# Redesigning a minibinder for bacterial protein aq_1857

Target, aq_1857: MQEQAQQFIFKVTDKAVEEIKKVAQENNIENPILRIRVVPGGCSGFQYAMGFDDTVEEGDHVFEYDGVKVVIDPFSMPYVNGAELDYVVDFMGGGFTIRNPNATGSCGCGSSFSCG

Starting binder, 90 residues: SRFRREVARRLLRIFLEYHEEFAEAFLSGNGDAKDIAEEFMDELREELGEEDFEEFMEEFREEFGDGDDDRDYFYFFRYIYDLLYRYIRR

Predicted structure:
């Protein structure tokens, strides 16, 4: 039995997977790697930056859902442990959102998505 | 240079130890985050020496200001991580 003191959890909904594949296809990316980073900002003190990446780096945490890899760097991982990536559509259009139990700010914390 | 690579690996080990504790304190909002960040800065000072540490801090302050709330320390850790990773990764 391996000694592993820490296990990180990051969930990706079926709707988010479908949208990631759609955006990847539109950008001619066959094996999409979606990188998520926490950066300064927002009322909680951090916000999310998302984008497609070409590689998985040493130390990255990799979460694979139906052929889509979501990678989170070692710095960011503790801040999003237990969070869920979803894609939500309303009358104003669609957008990726992260539901993060660690982000408790009263101002609400949106997320943004960029290809790039 | 040898300074950048070997120092960066040593600093990364120190960083990882302090950052895990900082992240827990930052997320909980219990007030310990600043103390942890200051301990990390003391270790950086020991590893870099006073002159190099002060030059680094001056550059950081010029770029981001001299605030001292939890969010400023979060940015400090983010900045250090990105810098160290760049030197190690080449």
């Amino acid at each position: 039995m391996q000694e592993q003191a820490q296990q990180f959890i990051f969930k990706v909904t079926d709707k988010a997977v479908e949208e990631i594949k759609k955006v990847a296809q539109e950008n001619n990316i066959e094996n999409p790697i979606l990188r998520i980073r926490v950066v300064p900002g927002g009322c909680s003190g951090f916000q999310y930056a998302m984008g497609f990446d070409d590689t998985v780096e040493e130390g990255d945490h990799v979460f694979e859902y139906d052929g889509v890899k979501v990678v989170i760097d070692p710095f960011s991982m503790p801040y999003v442990n237990g969070a869920e990536l979803d894609y939500v559509v309303d009358f104003m259009g669609g957008g990726f959102t992260i539901r993060n139990p660690n982000a408790t700010g009263s101002c609400g914390c949106g997320s943004s998505f960029s290809c790039g | 240079s040898r300074f950048r690579r070997e120092v960066a690996r040593r600093l990364l080990r120190i960083f990882l130890e302090y950052h895990e504790e900082f992240a827990e304190a930052f997320l909980s909002g219990n007030g310990d985050a600043k103390d942890i960040a200051e301990e990390f800065m003391d270790e950086l000072r020991e590893e870099l020496g006073e002159e190099d540490f002060e030059e680094f801090m001056e550059e950081f302050r010029e770029e981001f200001g001299d605030g001292d709330d939890d969010r400023d320390y979060f940015y400090f850790f983010r900045y250090i991580y990105d810098l160290l990773y760049r030197y190690i990764r080449r």

The target's site has a largely nonpolar core: V38, V39, P40 and F46 on strands, P74 and F75 in a loop, and P78 and Y79 on a helix. Charged R37, E57 and D73 lie alongside. The binder meets this surface with its first and fourth helices.

The verdicts here rest on computed structures and predicted interface quality, not on measured affinities. Each variant is built on, and compared with, the best design so far, called the incumbent. All substitutions are in the binder.

## 1. A23->R

Would you keep the A23->R variant or drop it?

Prediction: Drop it; modelled binding suffers. Binder A23, on the first helix, sits against target Y79. With arginine there, no reliable bound arrangement emerges. A long, charged side chain may fit poorly where a methyl group suffices.

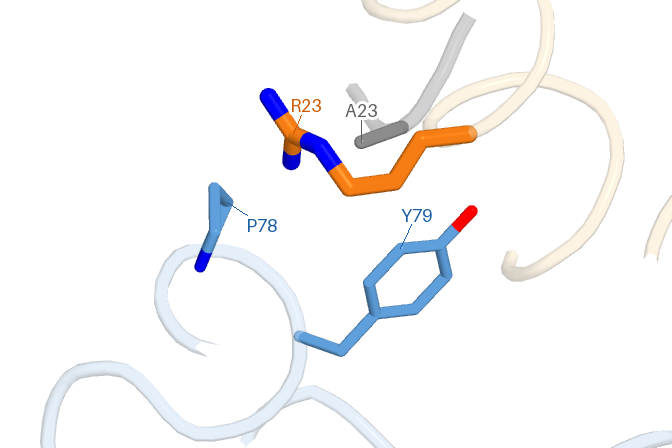
A23->R beside target P78 and Y79, with the old side chain gray, the new one orange and target residues blue. Each close-up shows one of several predicted models, with close polar atoms joined by dashes; the discussion ignores those that don't recur across predictions.

## 2. F26->N

Is binding to the target lower or higher after F26->N?

Prediction: Lower, so F26 stays. This first-helix ring rests on target F46 and Y79, and the variant yields no trustworthy complex. A small polar amide probably cannot replace that aromatic packing.

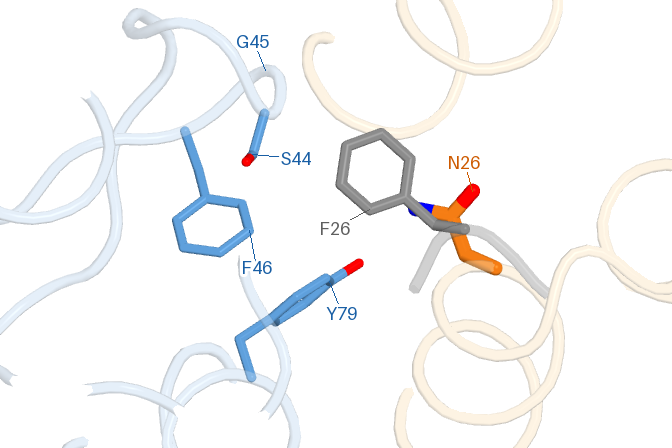
F26->N near target G45, F46 and Y79.

## 3. R71->K

Would the R71->K variant be a stronger or a weaker candidate?

Prediction: Neither; it seems equivalent, and the incumbent stands. On the binder's fourth helix, both arginine and lysine lie against target G45. Either long, positive side chain appears to serve.

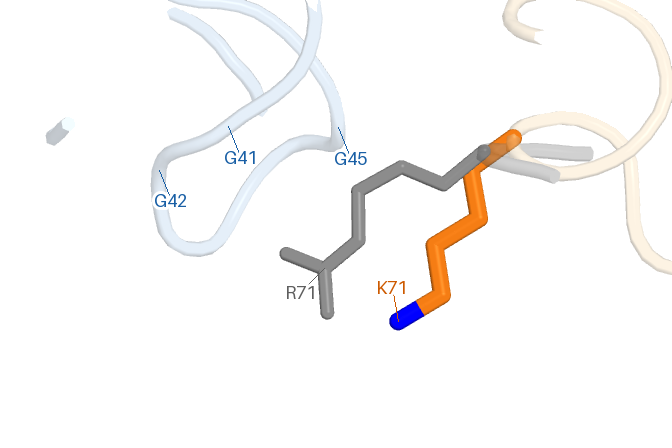
R71->K near target G41, G42 and G45.

## 4. F74->M

If the F74->M variant were made, would it lose grip on the target?

Prediction: No, its modelled grip is about the same, so F74 stays. This fourth-helix residue nestles among target V38, V39, P40, F46, F75 and Y79. Methionine keeps all but the valines, while some first-helix contacts rearrange or vanish. A flexible, nonpolar chain apparently fills the space adequately.

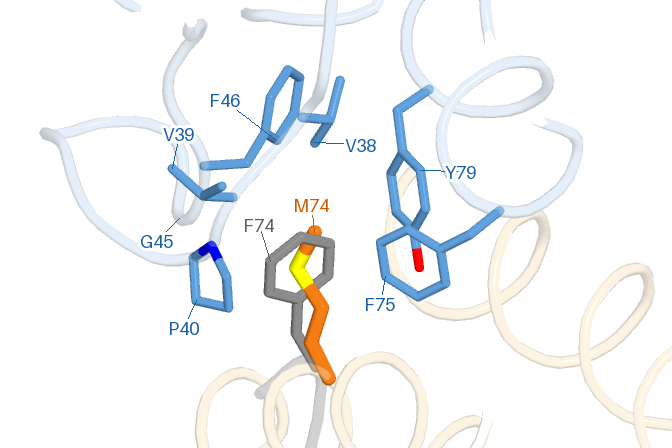
F74->M among target V38, V39, P40, F46, F75 and Y79.

## 5. R4->S + Y75->M

If the incumbent acquires R4->S + Y75->M, which way does binding move?

Prediction: Upward, most likely, and both substitutions carry forward. Binder position 4, in a loop, has no lasting target contact before or after. On the fourth helix, methionine covers target P40, as tyrosine does. The contacts do not explain the gain, and neither substitution can claim it alone.

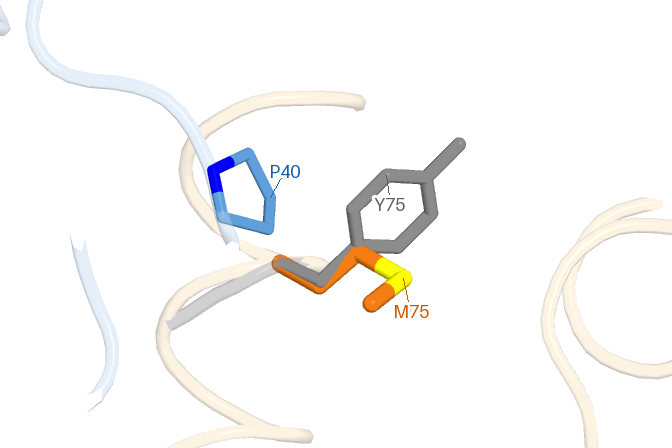
Y75->M beside target P40.

## 6. H19->N

Assume H19->N is introduced. Is binding expected to drop?

Prediction: No, it is expected to rise sharply, making this the incumbent. On the first helix, histidine touches target F75 and Y79 and hydrogen-bonds to Y79. Asparagine stays against F75 and bonds instead to the backbone of target P74 and F75. Binder E20 gains contact with target P78, though binder F26 loses target F46. The smaller side chain may let the helix settle more snugly.

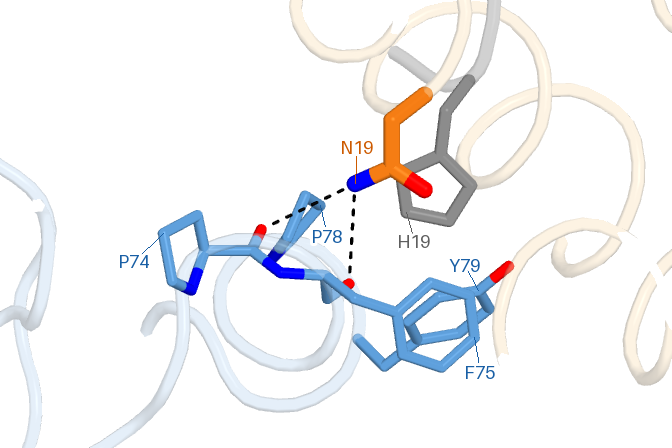
H19->N near target P74, F75, P78 and Y79.

## 7. A23->G + Y81->F

Would you keep the A23->G + Y81->F variant or drop it?

Prediction: Drop it; computed binding weakens. Binder A23 now contacts target P78 and Y79, whereas glycine only grazes Y79. On the fourth helix, F81 retains tyrosine's contacts with target D73, P74 and F75, but binder Y85 loses its hydrogen bond to target E57. Glycine removes packing and tends to destabilize helices, although either substitution could be responsible.

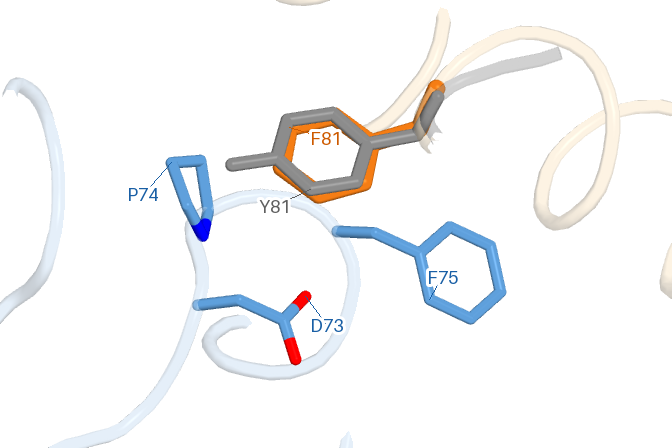
Y81->F beside target D73, P74 and F75.

## 8. F77->M

Is binding lower or higher after F77->M?

Prediction: Higher, and M77 joins the incumbent. Both side chains reach from the fourth helix to target F75. Binder N19 trades its bond to the target P74 backbone for packing and a hydrogen bond with target Y79, and binder E20 reaches target F8. Methionine's flexibility may help its neighbors seat themselves.

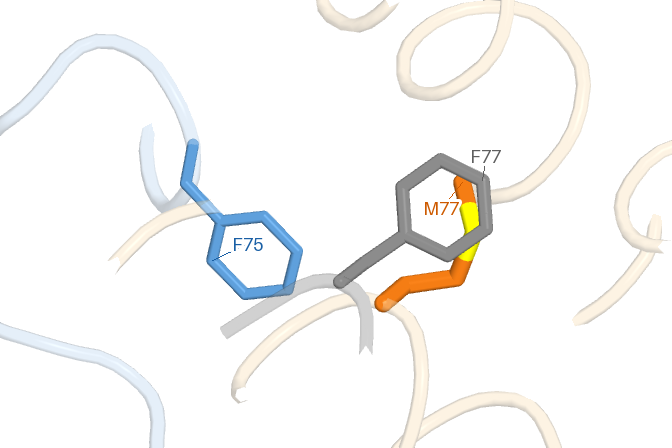
F77->M against target F75.

## 9. F74->Y

Would the F74->Y variant be a stronger or a weaker candidate?

Prediction: Weaker, it seems, so it is set aside. Tyrosine keeps most of phenylalanine's contacts but loses target V38. Binder F26 leaves target Y79, and binder R78 loses its salt bridge to target D73 and hydrogen bond to target S76. Since methionine is tolerated despite also losing V38, the hydroxyl's added bulk or polarity is the likelier problem.

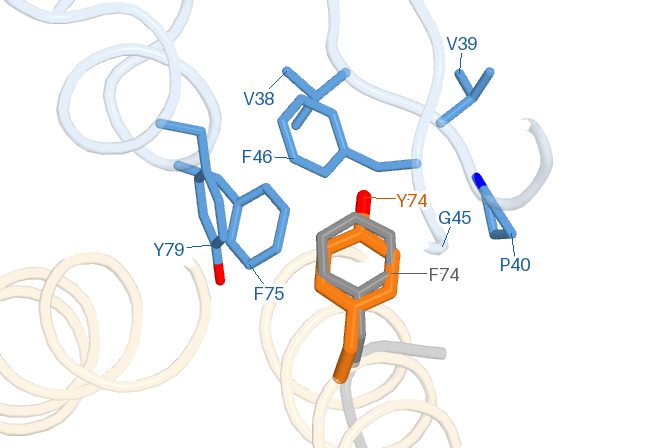
F74->Y among target V38, V39, P40, F46, F75 and Y79.

## 10. D82->E

Would a D82->E variant lose its grip on the target?

Prediction: No, the computed grip holds level, and D82 stays. This fourth-helix aspartate pairs with target R37 in the starting design, but has no persistent partner in the incumbent. The longer glutamate finds none either. Binder R78 exchanges its links to target D73 and S76 for contact with target V39, at no apparent net cost.

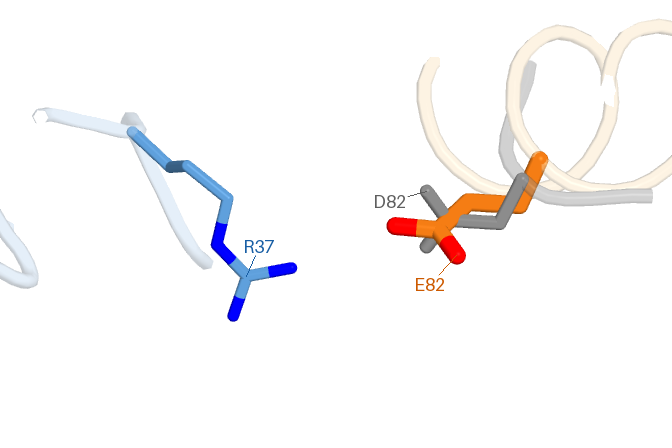
D82->E near target R37.

## 11. R90->Q

Suppose the incumbent acquires R90->Q. Which direction does binding move?

Prediction: Probably nowhere, leaving the incumbent in place. Neither residue at the binder's tail end engages the target steadily, so the charge there seems unimportant. Binder E20 loses target F8 without evident penalty.

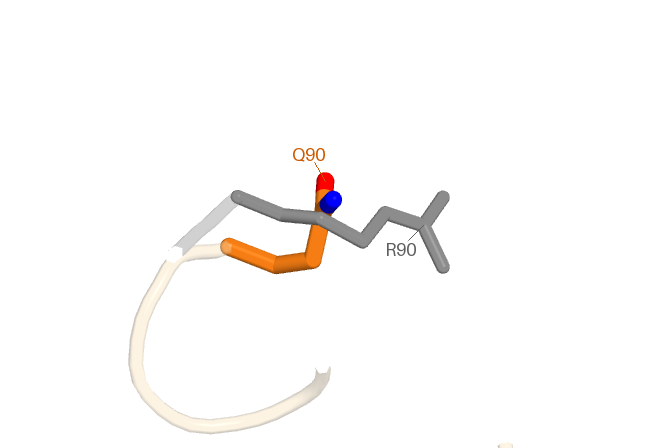
R90->Q, with no target residue close enough to draw.

## 12. F22->W

With F22->W introduced, is binding expected to drop?

Prediction: Yes, steeply, and the variant is discarded. Binder F22, on the first helix, only brushes target Y79. Tryptophan presses against it, while binder N19 loses both its packing and its hydrogen bond there. The larger ring plausibly crowds a well-fitted region, so an added contact need not be a benefit.

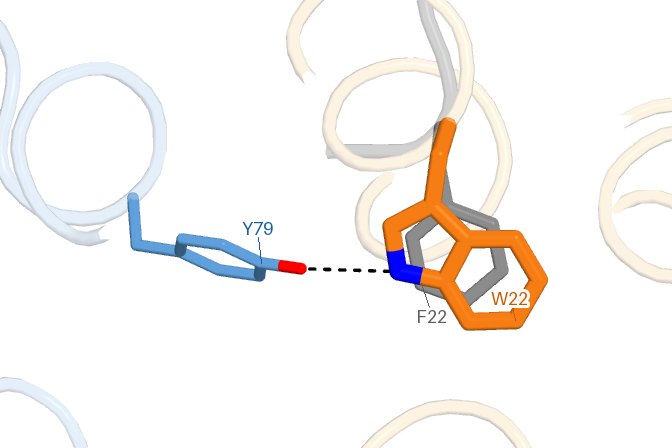
F22->W beside target Y79.

## 13. A23->K + Y85->F

Would you keep or drop the A23->K + Y85->F variant?

Prediction: Drop it; modelled binding declines. Lysine retains alanine's contacts with target P78 and Y79, but binder N19 shifts from target Y79 to the P74 backbone. On the fourth helix, F85 still touches target E57 but lacks the hydroxyl that bonds to it. Crowding at 23, the missing bond, or both could account for the decline.

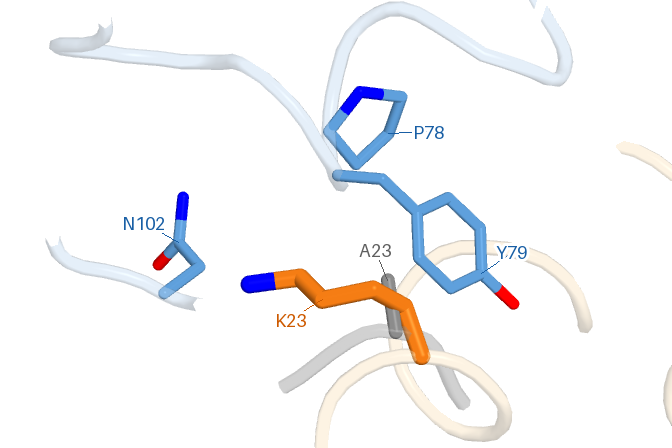
A23->K near target P78, Y79 and N102.

## 14. F15->L + R78->H

Is binding lower or higher after F15->L + R78->H?

Prediction: Neither; it is essentially the same, so the pair is not adopted. On the first helix, L15 gives up phenylalanine's contact with target F75, which binder L16 picks up. Histidine at 78 keeps arginine's bond to the target V38 backbone and adds packing on target V39 and P40. It loses the links to target D73 and S76, but also removes a positive charge near target R37. These effects may cancel.

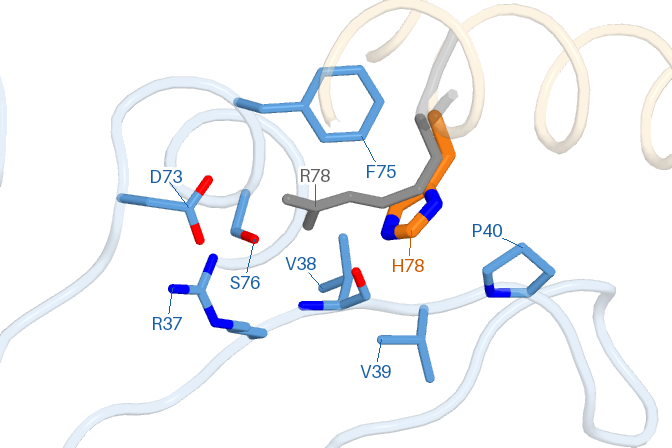
R78->H near target R37, V38, P40, D73, F75 and S76.

## 15. N19->Y

Would N19->Y make a stronger or a weaker candidate?

Prediction: Weaker, it seems, and N19 stays. Tyrosine lies across target P74, F75 and P78 without asparagine's hydrogen bonds to the F75 backbone and Y79. Binder L16 and Y81 both lose target P74. As with histidine, a ring may be too bulky here.

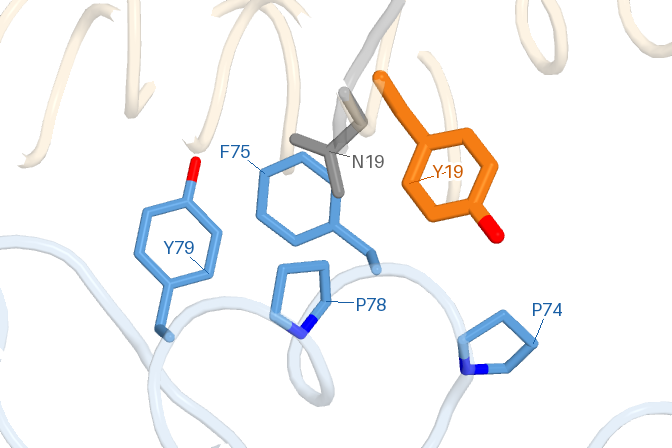
N19->Y near target P74, F75, P78 and Y79.

## 16. L27->S + F74->W

If the L27->S + F74->W variant were made, would it lose grip?

Prediction: Yes, its modelled grip loosens greatly, and neither substitution is kept. Binder L27, on the first helix, covers target F46, Y79 and N102; serine barely reaches the last two. W74 gains a hydrogen bond to target Y79 but loses target F46, and binder N19 disengages from Y79. Lost nonpolar packing and an oversized ring may both contribute.

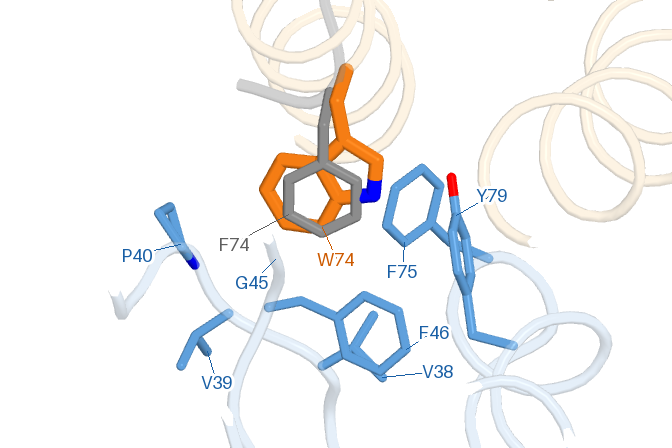
F74->W among target V38, V39, P40, F46, F75 and Y79.

## 17. F15->Y

If the incumbent acquires F15->Y, where does binding go?

Prediction: Downward, most likely, so F15 stays. Phenylalanine rests on target F75, but tyrosine scarcely meets it, and binder N19 loses target Y79. Leucine also forgoes the F75 contact yet is tolerated alongside R78->H, which suggests that the hydroxyl itself is awkward here.

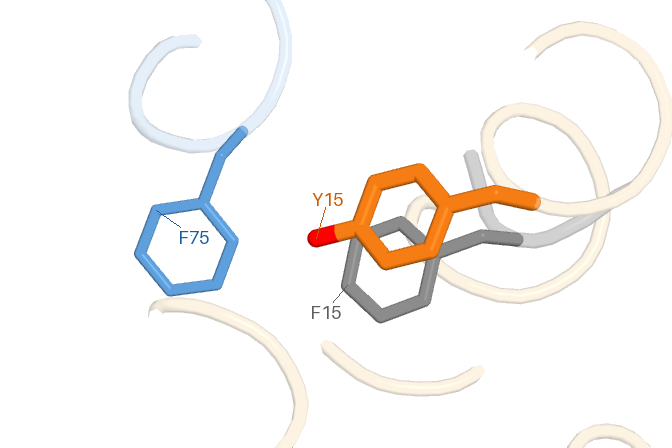
F15->Y beside target F75.

## 18. N19->V + E20->V

Assume N19->V + E20->V is introduced. Is binding expected to drop?

Prediction: No, it is expected to stay level, and the incumbent remains. Binder V19 contacts target F75 and P78 without side-chain hydrogen bonds. Next door, glutamate's packing on target F8 and P78 gives way to valine's glancing contacts with these and target Q6. Compactness at 19 may matter more than hydrogen bonding, though the paired change clouds that inference.

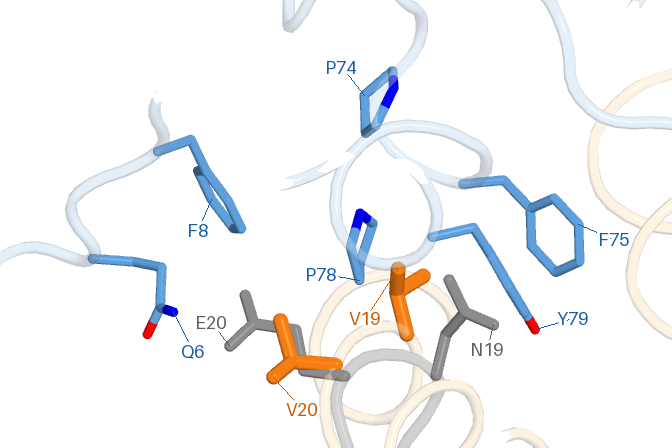
N19->V + E20->V near target F8, F75, P78 and Y79.

## 19. R71->E + Y81->F

Would you keep the R71->E + Y81->F variant or drop it?

Prediction: Drop it; computed binding suffers. Binder R71 now hydrogen-bonds to the target C43 backbone and lies on target G45; glutamate loses the bond and hardly touches G45. F81 preserves tyrosine's packing, but binder Y85 switches its bond from target E57 to the E58 backbone, and binder N19 loses target Y79. The charge reversal is a plausible cause, but Y81->F also appears in variant 7 and cannot be cleared.

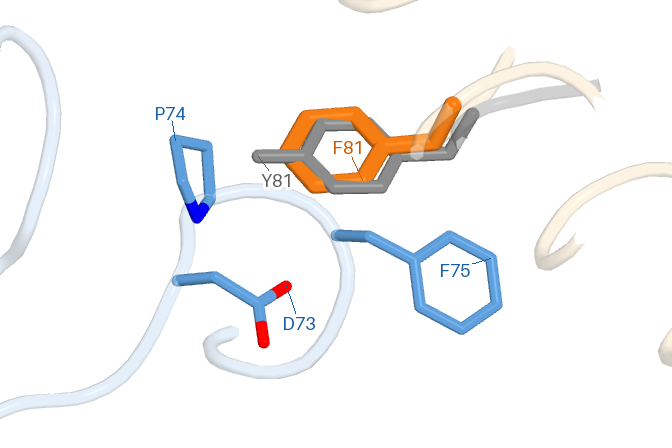
Y81->F against target D73, P74 and F75.

## The resulting design

The overall best is variant 8, carrying R4->S + H19->N + Y75->M + F77->M. It is predicted to bind far better than the starting design, with a confidently modelled interface.

Final binder: SRFSREVARRLLRIFLEYNEEFAEAFLSGNGDAKDIAEEFMDELREELGEEDFEEFMEEFREEFGDGDDDRDYFMFMRYIYDLLYRYIRR

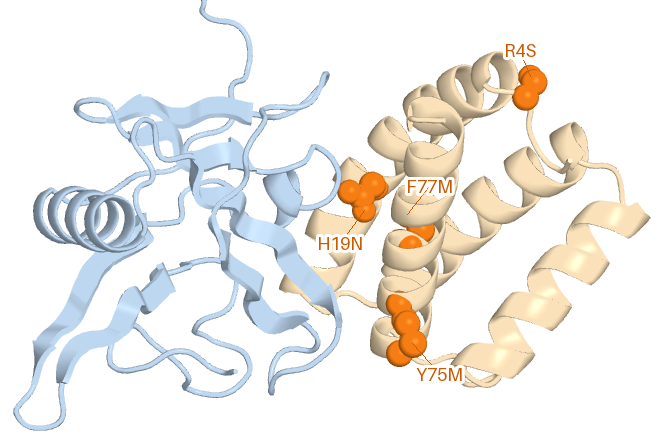
The whole final complex, with the target pale blue, the binder pale orange and side chains that differ from the start as orange spheres.

## What this target wants from a binder

The predictions favor close, mostly nonpolar packing around target F46, F75 and Y79. Binder F26, L27 and F74 carry much of it, with methionine tolerated at 74 and favored at 77. Methionine also suits 75, against target P40, though it is tested only together with R4->S.

Beside target F75, P78 and Y79, the models prefer compact residues: asparagine at binder position 19, the largest single gain, and alanine at 23. At the margins, they support retaining a long, positive side chain at 71 and tyrosines at 81 and 85, with the caveat that the unfavorable changes there all come in pairs. Binder positions 82 and 90 tolerate the substitutions tried, and the salt bridge from binder R78 appears dispensable.

The predictions argue against rings at binder position 19, tryptophan at 22, long charged residues at 23, a small polar residue at 26, and added hydroxyls at 15 or 74. Variants that remove the methyl at 23, or shrink 27 while enlarging 74, also fare poorly.